# How a Minibinder Grips a Phage Tail Fiber Protein

The target is a phage tail fiber protein from Enterobacteriaceae, or possibly one domain of it. Tail fibers are the parts many phages use to recognize their hosts. The binder is a 63-residue minibinder.

Target sequence: MLTLKNITRYIPEFPADFPDVVWLQTEDGLDWYYHRARFADDTVKICYDKTGLIRSFSTDVQHLSPEGFSVTEVSPASIPEGMKDPAGWCWDGKKIKPVTTVVTTRTRAELLADLARLQAEIESLKD

Starting binder sequence: SHEMRITRRGALRLFREKQREYPEYEVDLIPPKPQDRDVLAVLVIADNGQVLDSWRLILIPEQ

Computed backbone of the complex, before any changes:
């Protein structure tokens, strides 16, 4: 299983002689376009953000341009039946899991206050 | 995806044309590989990293 982490733009020591070319590297300094060939043909490549949220995936790595993301590969058997759309799924470093909305410990009163505030903001938008 | 033979100037013109055609997406010019220095790519990319369309550009000499 290969993982290429935290892909960002960089300028290589000996860049190609073309203006405006985009170079991408992992946090470890590995060029993405060179190293993406290391992914197996028969795996699914998963593009995920810093919170672990899955943003896209493909069996063909050429369909991913992962600036701002990380990429890992999993066997096709590891893909949940409901994951035709990546929304609502995360990568925890080992498995694909549903996003748990951890999350809101906000009271009913706090939620109602937020709703009222949003409604007031909408009403303040005069034509 | 698309493949075409094109001059260096033509490749840059295509790149700029796609940037203008798709202002809501990232459009990137991708460098040649060391073993295939005459091939570029232009990619149209959604904000989730999905490539929506692509052109493989095989460079030919200028006139």
């Amino acid at each position: 299983m290969l993982t290429l982490k935290n892909i960002t733009r960089y300028i290589p020591e000996f860049p190609a002689d073309f203006p405006d070319v985009v170079w991408l590297q992992t946090e470890d300094g590995l060029d993405w376009y060179y190293h993406r060939a290391r992914f197996a043909d028969d795996t699914v490549k998963i593009c995920y953000d810093k919170t672990g949220l899955i943003r896209s995936f493909s069996t063909d790595v050429q369909h991913l341009s992962p600036e701002g993301f990380s990429v890992t590969e999993v066997s096709p058997a590891s893909i949940p039946e409901g994951m035709k759309d990546p929304a609502g799924w995360c990568w925890d470093g080992k498995k694909i899991k549903p996003v748990t909305t951890v999350v809101t410990t906000r009271t009913r009163a706090e939620l109602l206050a937020d709703l009222a505030r949003l409604q007031a903001e909408i009403e303040s938008l005069k034509d | 995806s698309h493949e075409m033979r094109i001059t260096r100037r033509g490749a840059l013109r295509l790149f700029r044309e796609k940037q203008r055609e798709y202002p809501e997406y990232e459009v990137d010019l991708i460098p040649p590989k060391p073993q295939d220095r005459d091939v570029l790519a232009v990619l149209v990319i959604a904000d989730n990293g999905q490539v929506l369309d692509s052109w493989r550009l095989i460079l030919i000499p200028e006139q």

Everything here is computed, not measured: the structures are predicted, and a model judges each change in binding from them.

In its modelled pose, the starting design lays one helix and several strands against the target. On helix 1, the binder's R8 pairs with the target's D17, while L12 and F15 rest near P19 and D20. On strand 2, E26 and D28 both form salt bridges with the target's R9, though both also sit near its acidic E67. I30 leans on the target's Y33, and the loop residue P31 lies against V21 and W23. On strand 3, L40 covers F18. The loop after it, N48 to V51, is held largely by hydrogen bonds to R55, S56, H63 and S65.

## Strand 3, its loop and I30

The first candidate combines L40→V + G49→I. L40 covers the target's F18, and G49 shares a backbone-to-backbone hydrogen bond with S65. The pair is predicted to be strongly affinity-reducing, so the starting design remains the running best. The model finds no placement it trusts, leaving no new contacts to read. Isoleucine's bulk may not fit where glycine sat, but the pair doesn't separate that from the loss of size at L40.

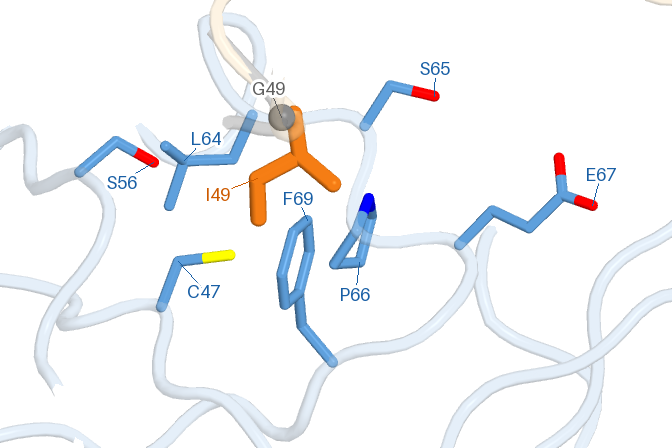
G49→I laid onto the earlier pose, with the old side chain in gray, the new one in orange, and the target's L64, S65 and F69 among the residues in blue. Dashes in these pictures mark polar contacts in a single prediction; only those that persist from model to model count as bonds in the text.

Next comes a single mutation on strand 2, I30→L. I30 rests against the ring of the target's Y33. By prediction, the candidate falls far short of the running best, which stays unchanged. Again no reliable pose emerges. Leucine is just as greasy and almost the same size, so the likely issue is shape: its branch sits one carbon further out.

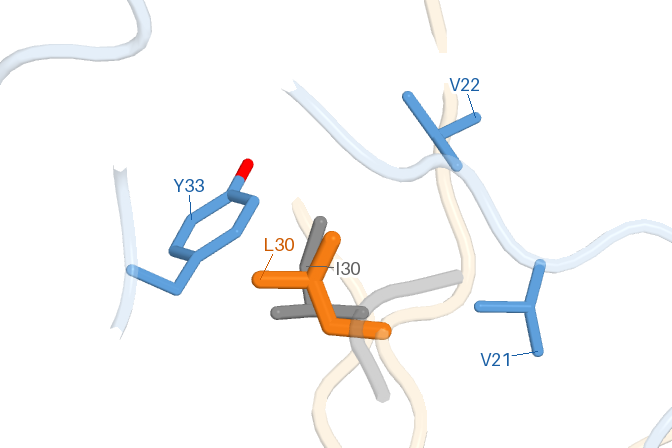
I30→L laid onto the earlier pose, beside the target's V21, V22 and Y33.

## The helix face and strand 2

This candidate carries F15→L + E26→R. F15 sits against the target's D20; E26 has its salt bridge with R9 and an uneasy closeness to E67. The model says the pair greatly strengthens the interface, and it becomes the new running best. L15 only grazes D20, while R26 now pairs with E67 and lies along it, at the price of sitting near the like-charged R9. P31 also gains contact with Y33. The new attraction to E67 may help, but the two mutations arrive together and can't be credited separately.

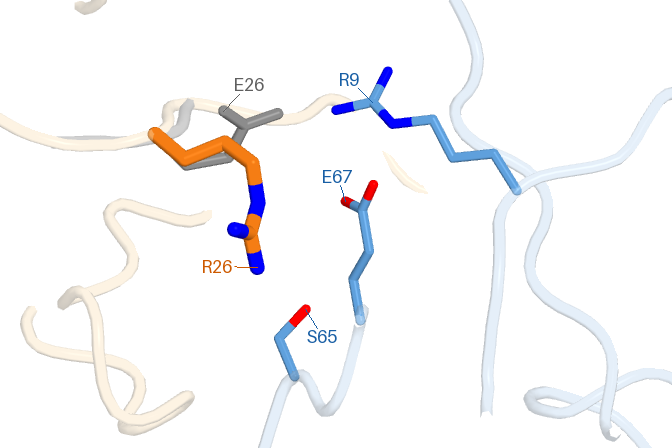
E26→R, with the target's R9, S65 and E67.

The following candidate joins R26→Y + G49→V. R26 holds the salt bridge with the target's E67, and G49 the backbone hydrogen bond with S65. Recognition of the target is expected to deteriorate badly, and the running best stands. The complex loses its trusted pose. Tyrosine has no charge to offer E67, and valine adds bulk at a glycine, so either could be responsible.

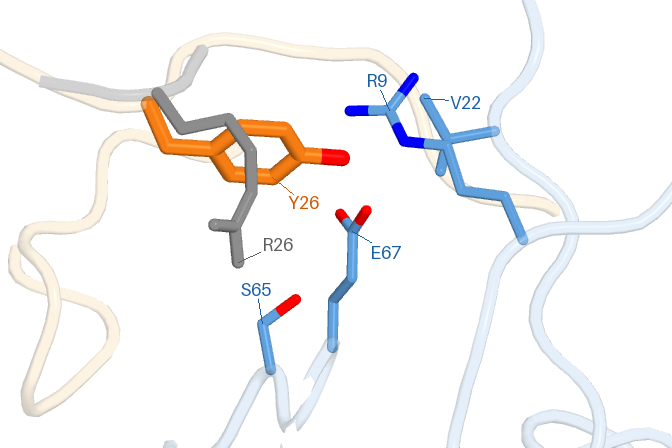
R26→Y laid onto the earlier pose, near the target's R9, V22, S65 and E67.

R16→V + L43→M moves to helix 1 and strand 3. R16 forms a salt bridge with the target's D20, and L43 lightly meets S65. This variant is predicted to show much weaker binding than the running best, which is kept. No dependable pose remains. Valine cannot pair with acidic D20, a plausible cause, though the change at L43 is not ruled out.

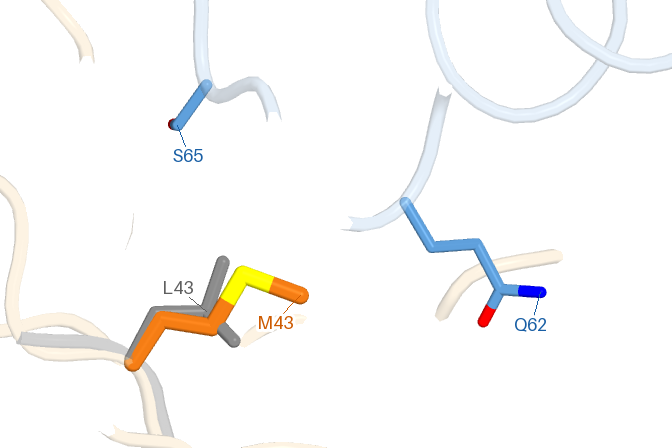
L43→M laid onto the earlier pose, near the target's Q62 and S65.

L15→A comes alone. L15 has only a light contact with the target's D20. Relative to the running best, the mutation is predicted to make the binder a poorer one, and it is not carried forward. A15 no longer reaches the target steadily. Alanine's short side chain probably leaves too little surface here.

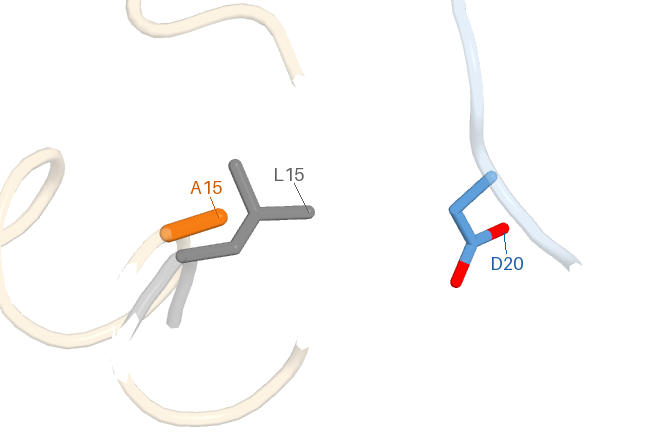
L15→A, facing the target's D20.

## Strand 2 and the loops around it

D28→N + Q50→N pairs a strand position with a loop position. D28 forms a salt bridge with the target's R9, lies on V22 and sits near E67; Q50 lightly touches S56 and H63. The pair is classed as affinity-reducing by prediction, and the running best holds. N28 keeps only a faint contact with V22, and N50 sits loosely by R55 and P86. The pose shifts: P31's backbone gains hydrogen bonds to R36 and Q62, but L29 loses its backbone pairing with V22. Asparagine has no charge with which to hold R9, a likely part of the loss.

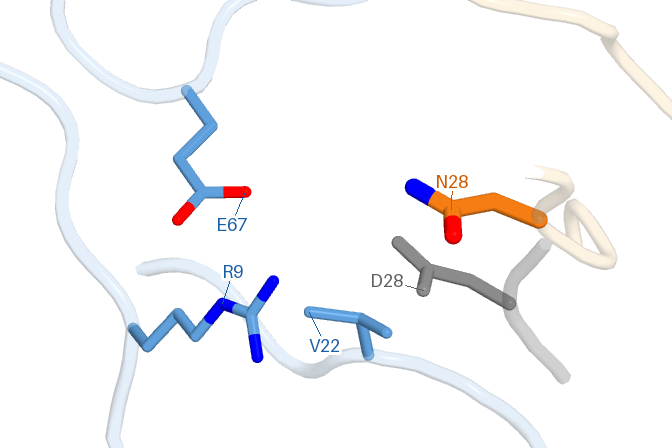
D28→N, with the target's R9, V22 and E67.

L15→I + R26→V follows. L15 is the light neighbor of the target's D20, and R26 the partner of E67. Set against the running best, this candidate is predicted to underperform by a wide margin, so nothing changes. The model offers no pose worth trusting. Valine removes the charge that meets E67, which may matter most, but the change at L15 came with it.

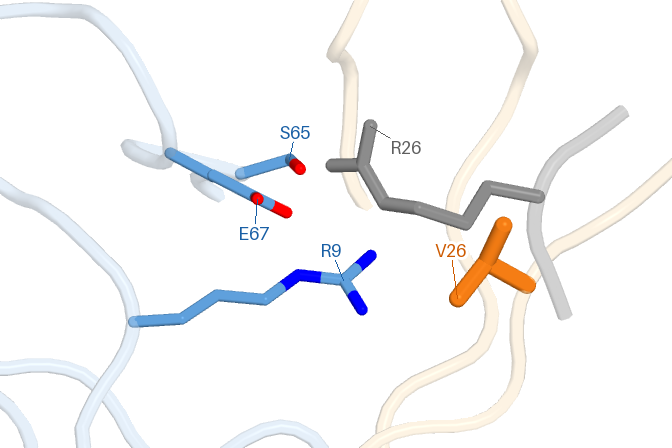
R26→V, near the target's R9, S65 and E67.

D28→E is a single mutation that keeps the negative charge. D28 reaches the target's R9 and V22, with E67 close by. The model says it weakens the interface severely, and D28 stays in the running best. E28 trades the salt bridge with R9 for a hydrogen bond to S65 and remains near the like-charged E67. The pose shifts, and L12 loses F18 and P19. The extra length probably carries the acid away from R9.

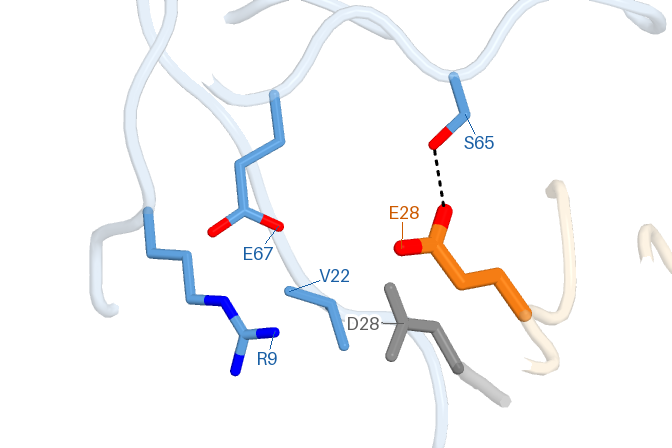
D28→E, with the target's R9, V22, S65 and E67.

P34→R + L40→F touches the loop after strand 2 and the middle of strand 3. P34 brushes the target's Y34, and L40 covers F18. Should both be made, recognition is expected to deteriorate; the running best is retained. F40 still covers F18, and R34 sits loosely by A37. But the binder shifts, and D28 gives up its salt bridge with R9 for a hydrogen bond to S65. Phenylalanine's extra size may push the strand, though R34 could equally be involved.

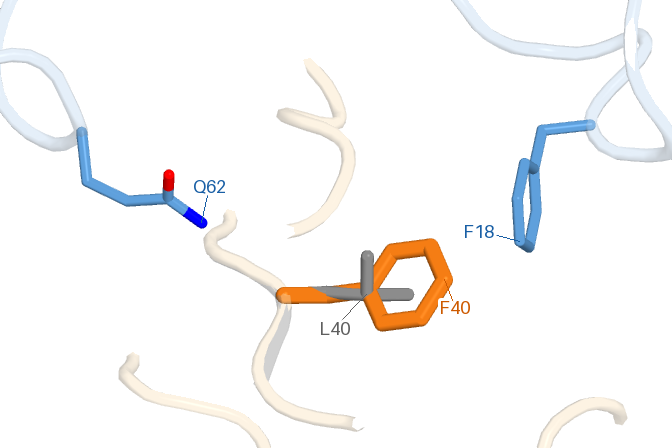
L40→F, with the old binder laid onto the new pose, near the target's F18 and Q62.

## Charges on strand 2, and the N48 loop

R26→K + K33→E swaps one positive side chain for another and reverses a charge in the loop. R26 pairs with the target's E67 and lies along it, close to R9; K33 has no steady contact. The variant is predicted to show stronger binding than the running best, and it takes over that role. K26 keeps the salt bridge with E67 and the closeness to R9, while E33 still touches nothing steadily. The contacts preserve the key charge pair but don't explain the gain.

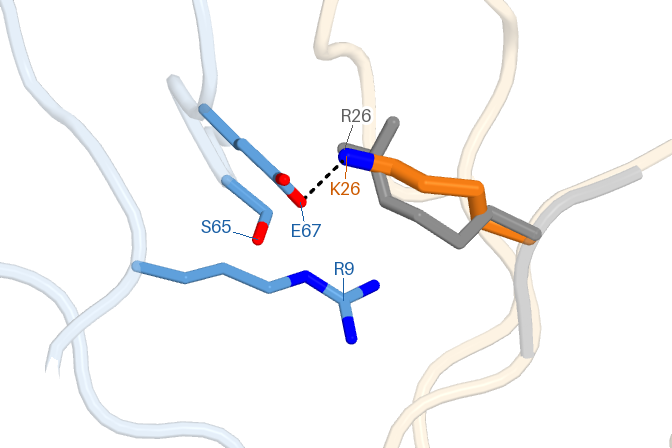
R26→K, with the target's R9, S65 and E67.

R8→K + N48→I returns to helix 1 and the loop. R8 makes a hydrogen bond to the backbone of the target's D17 and covers F18; N48 bonds to the backbone of R55, and its own backbone to S56. Relative to the running best, the pair makes an equivalent binder by prediction, and it is not carried forward. K8 stays only loosely near D17 and F18, and I48 keeps just its contact with R55. E33 now forms a salt bridge with R36, which may offset some of what is lost.

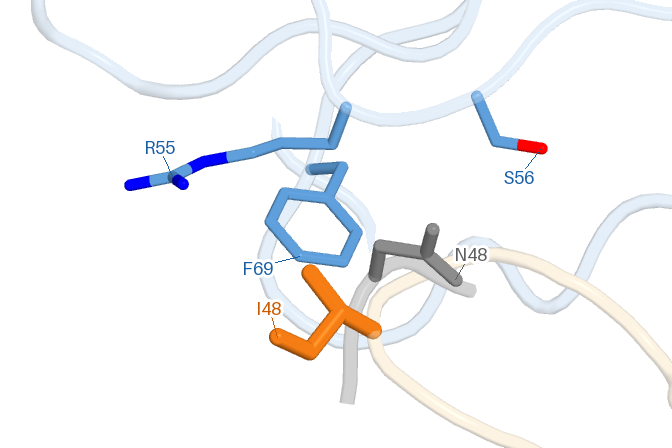
N48→I, near the target's R55, S56 and F69.

L43→G strips a strand 3 side chain. L43 meets the target's S65 only lightly. The mutation is predicted to be affinity-reducing, and the running best keeps its leucine. G43 has no steady contact. So small a touch hardly accounts for the drop; glycine's flexibility may also loosen the strand.

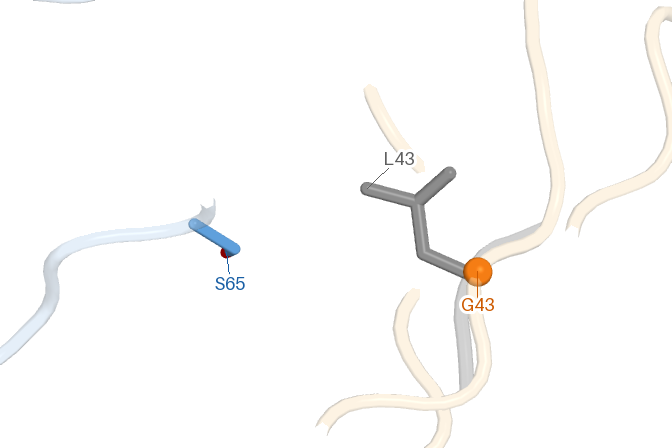
L43→G, near the target's S65.

R8→L + K26→Y removes two positive charges. R8 holds the backbone of the target's D17 and covers F18, while K26 pairs with E67. The candidate is predicted to rank far below the running best, which stays. No firm pose survives. Neither new side chain can form a salt bridge, and that shared loss of charge is the simplest explanation.

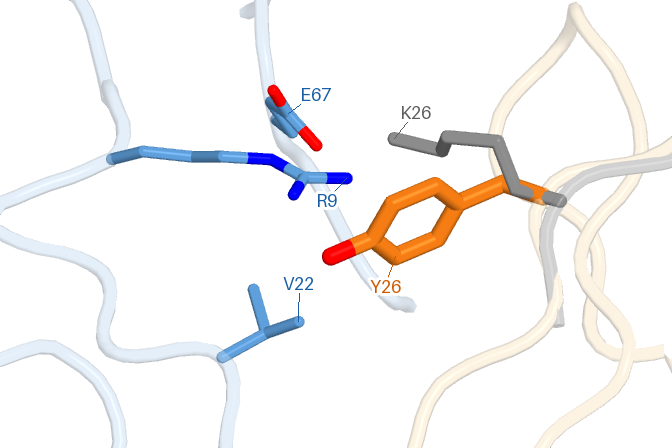
K26→Y laid onto the earlier pose, near the target's R9, V22 and E67.

## The P31 loop and helix 1

P31→Y is made alone. P31 touches the target's V21, W23 and Y33. The model says the change strengthens the interface, and the mutation joins the running best. Y31 keeps V21 and W23 but leaves Y33, which P34 now covers. P32's backbone gains a hydrogen bond to R36, and Q35 meets Y34, while A11 and L59 lose F18. Tyrosine's aromatic ring probably suits W23 better than proline does.

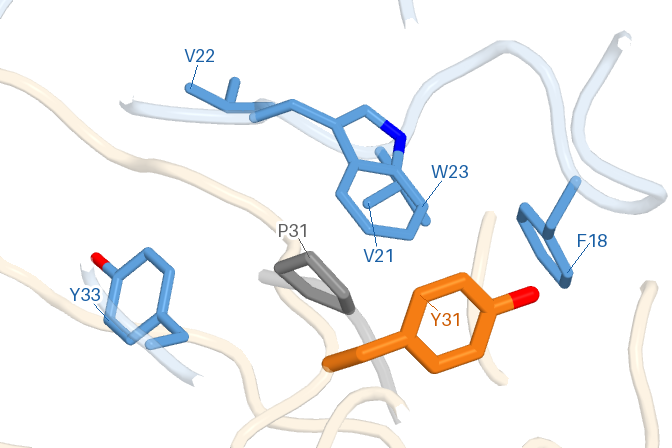
P31→Y, among the target's V21, V22, W23 and Y33.

R8→F tests the helix position by itself. R8 bonds to the backbone of the target's D17 and covers F18. Should it be made, recognition is predicted to deteriorate sharply, and R8 remains. The pose is no longer reliable. Phenylalanine could in principle meet F18, but it has neither a positive charge nor a side-chain hydrogen bond to offer near D17.

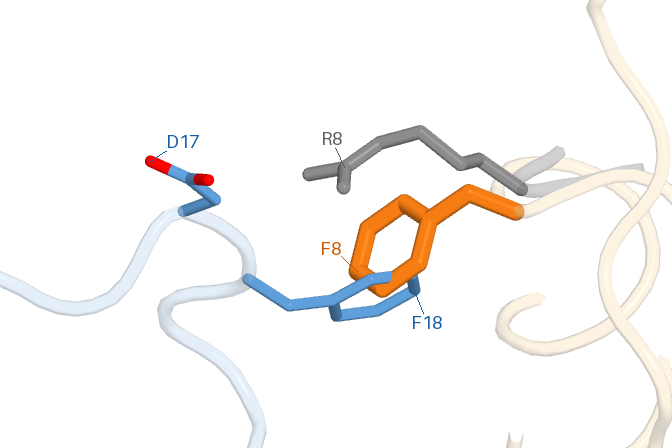
R8→F laid onto the earlier pose, near the target's D17 and F18.

L12→I follows on the same helix. L12 touches the target's F18 and D20. Binding is predicted to be on par with the running best, which is left as it is. I12 meets the same two residues, L59 regains F18, and Q35 lets go of Y34. Similar size and greasiness likely explain the small effect.

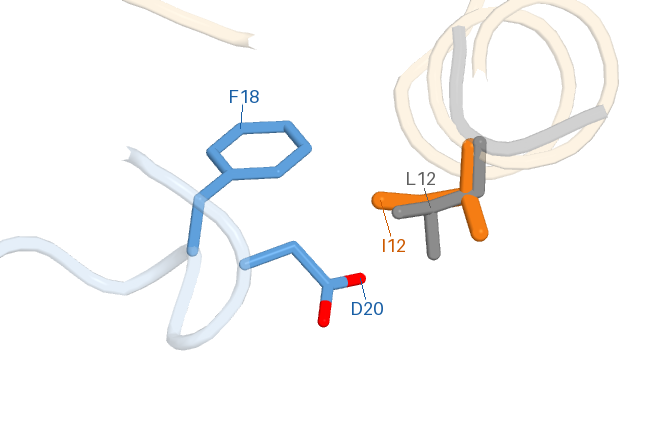
L12→I, facing the target's F18 and D20.

L12→D puts an acid at that position, where leucine touches the target's F18 and D20. Relative to the running best, this too is predicted to be an equivalent binder, and it is not adopted. D12 loses both contacts and sits near the like-charged D20. L59 reaches F18 again, which may make up for some of the loss.

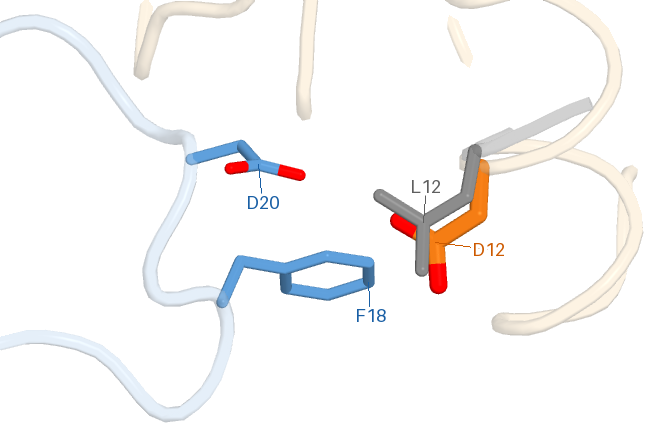
L12→D, facing the target's F18 and D20.

## The design that comes out ahead

The overall best is the running best set by P31→Y. It differs from the start by F15→L, E26→K, K33→E and P31→Y, and is predicted to bind far better, with a confident modelled interface.

Final binder sequence: SHEMRITRRGALRLLREKQREYPEYKVDLIYPEPQDRDVLAVLVIADNGQVLDSWRLILIPEQ

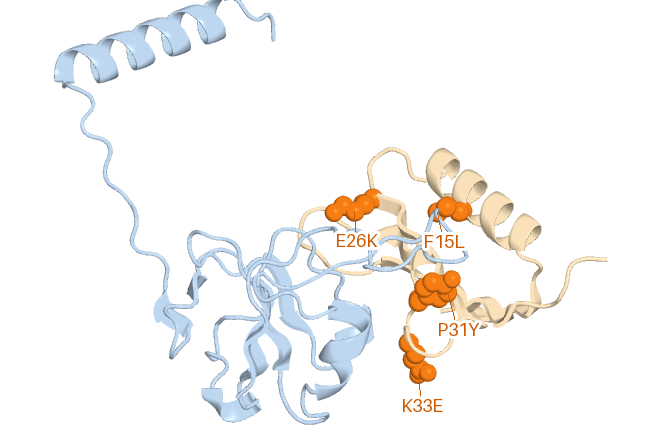
The whole final complex, with the target in pale blue, the binder in pale orange and the side chains that differ from the start as orange spheres.

## What this target wants from a binder

The predictions favor matching charge to each patch. Near the target's D17, position 8 seems to need a positive side chain: phenylalanine alone fails badly, leucine fails in a pair, and lysine holds level in one. Facing E67, position 26 does best as lysine or arginine; tyrosine and valine appear only in losing pairs. Facing R9, position 28 favors aspartate. Glutamate alone is much worse, and asparagine does worse in a pair.

Shape matters too. Position 30 favors isoleucine over leucine against Y33, and position 31 favors tyrosine beside V21 and W23. Leucine beats alanine at position 15 and glycine at position 43, even though both touch the target lightly.

Other lessons are less certain. Bulk at G49, a lost charge at R16 and either a smaller or larger side chain at L40 all appear only in losing pairs, so caution is sensible but the blame is unresolved. N48→I is tolerated alongside R8→K. Position 12 looks the most forgiving, accepting even an acid.

In short, the predictions favor keeping the positive charges near D17 and E67, the short acid by R9 and the aromatic ring by W23, and avoiding swaps that ignore length or branching on strand 2.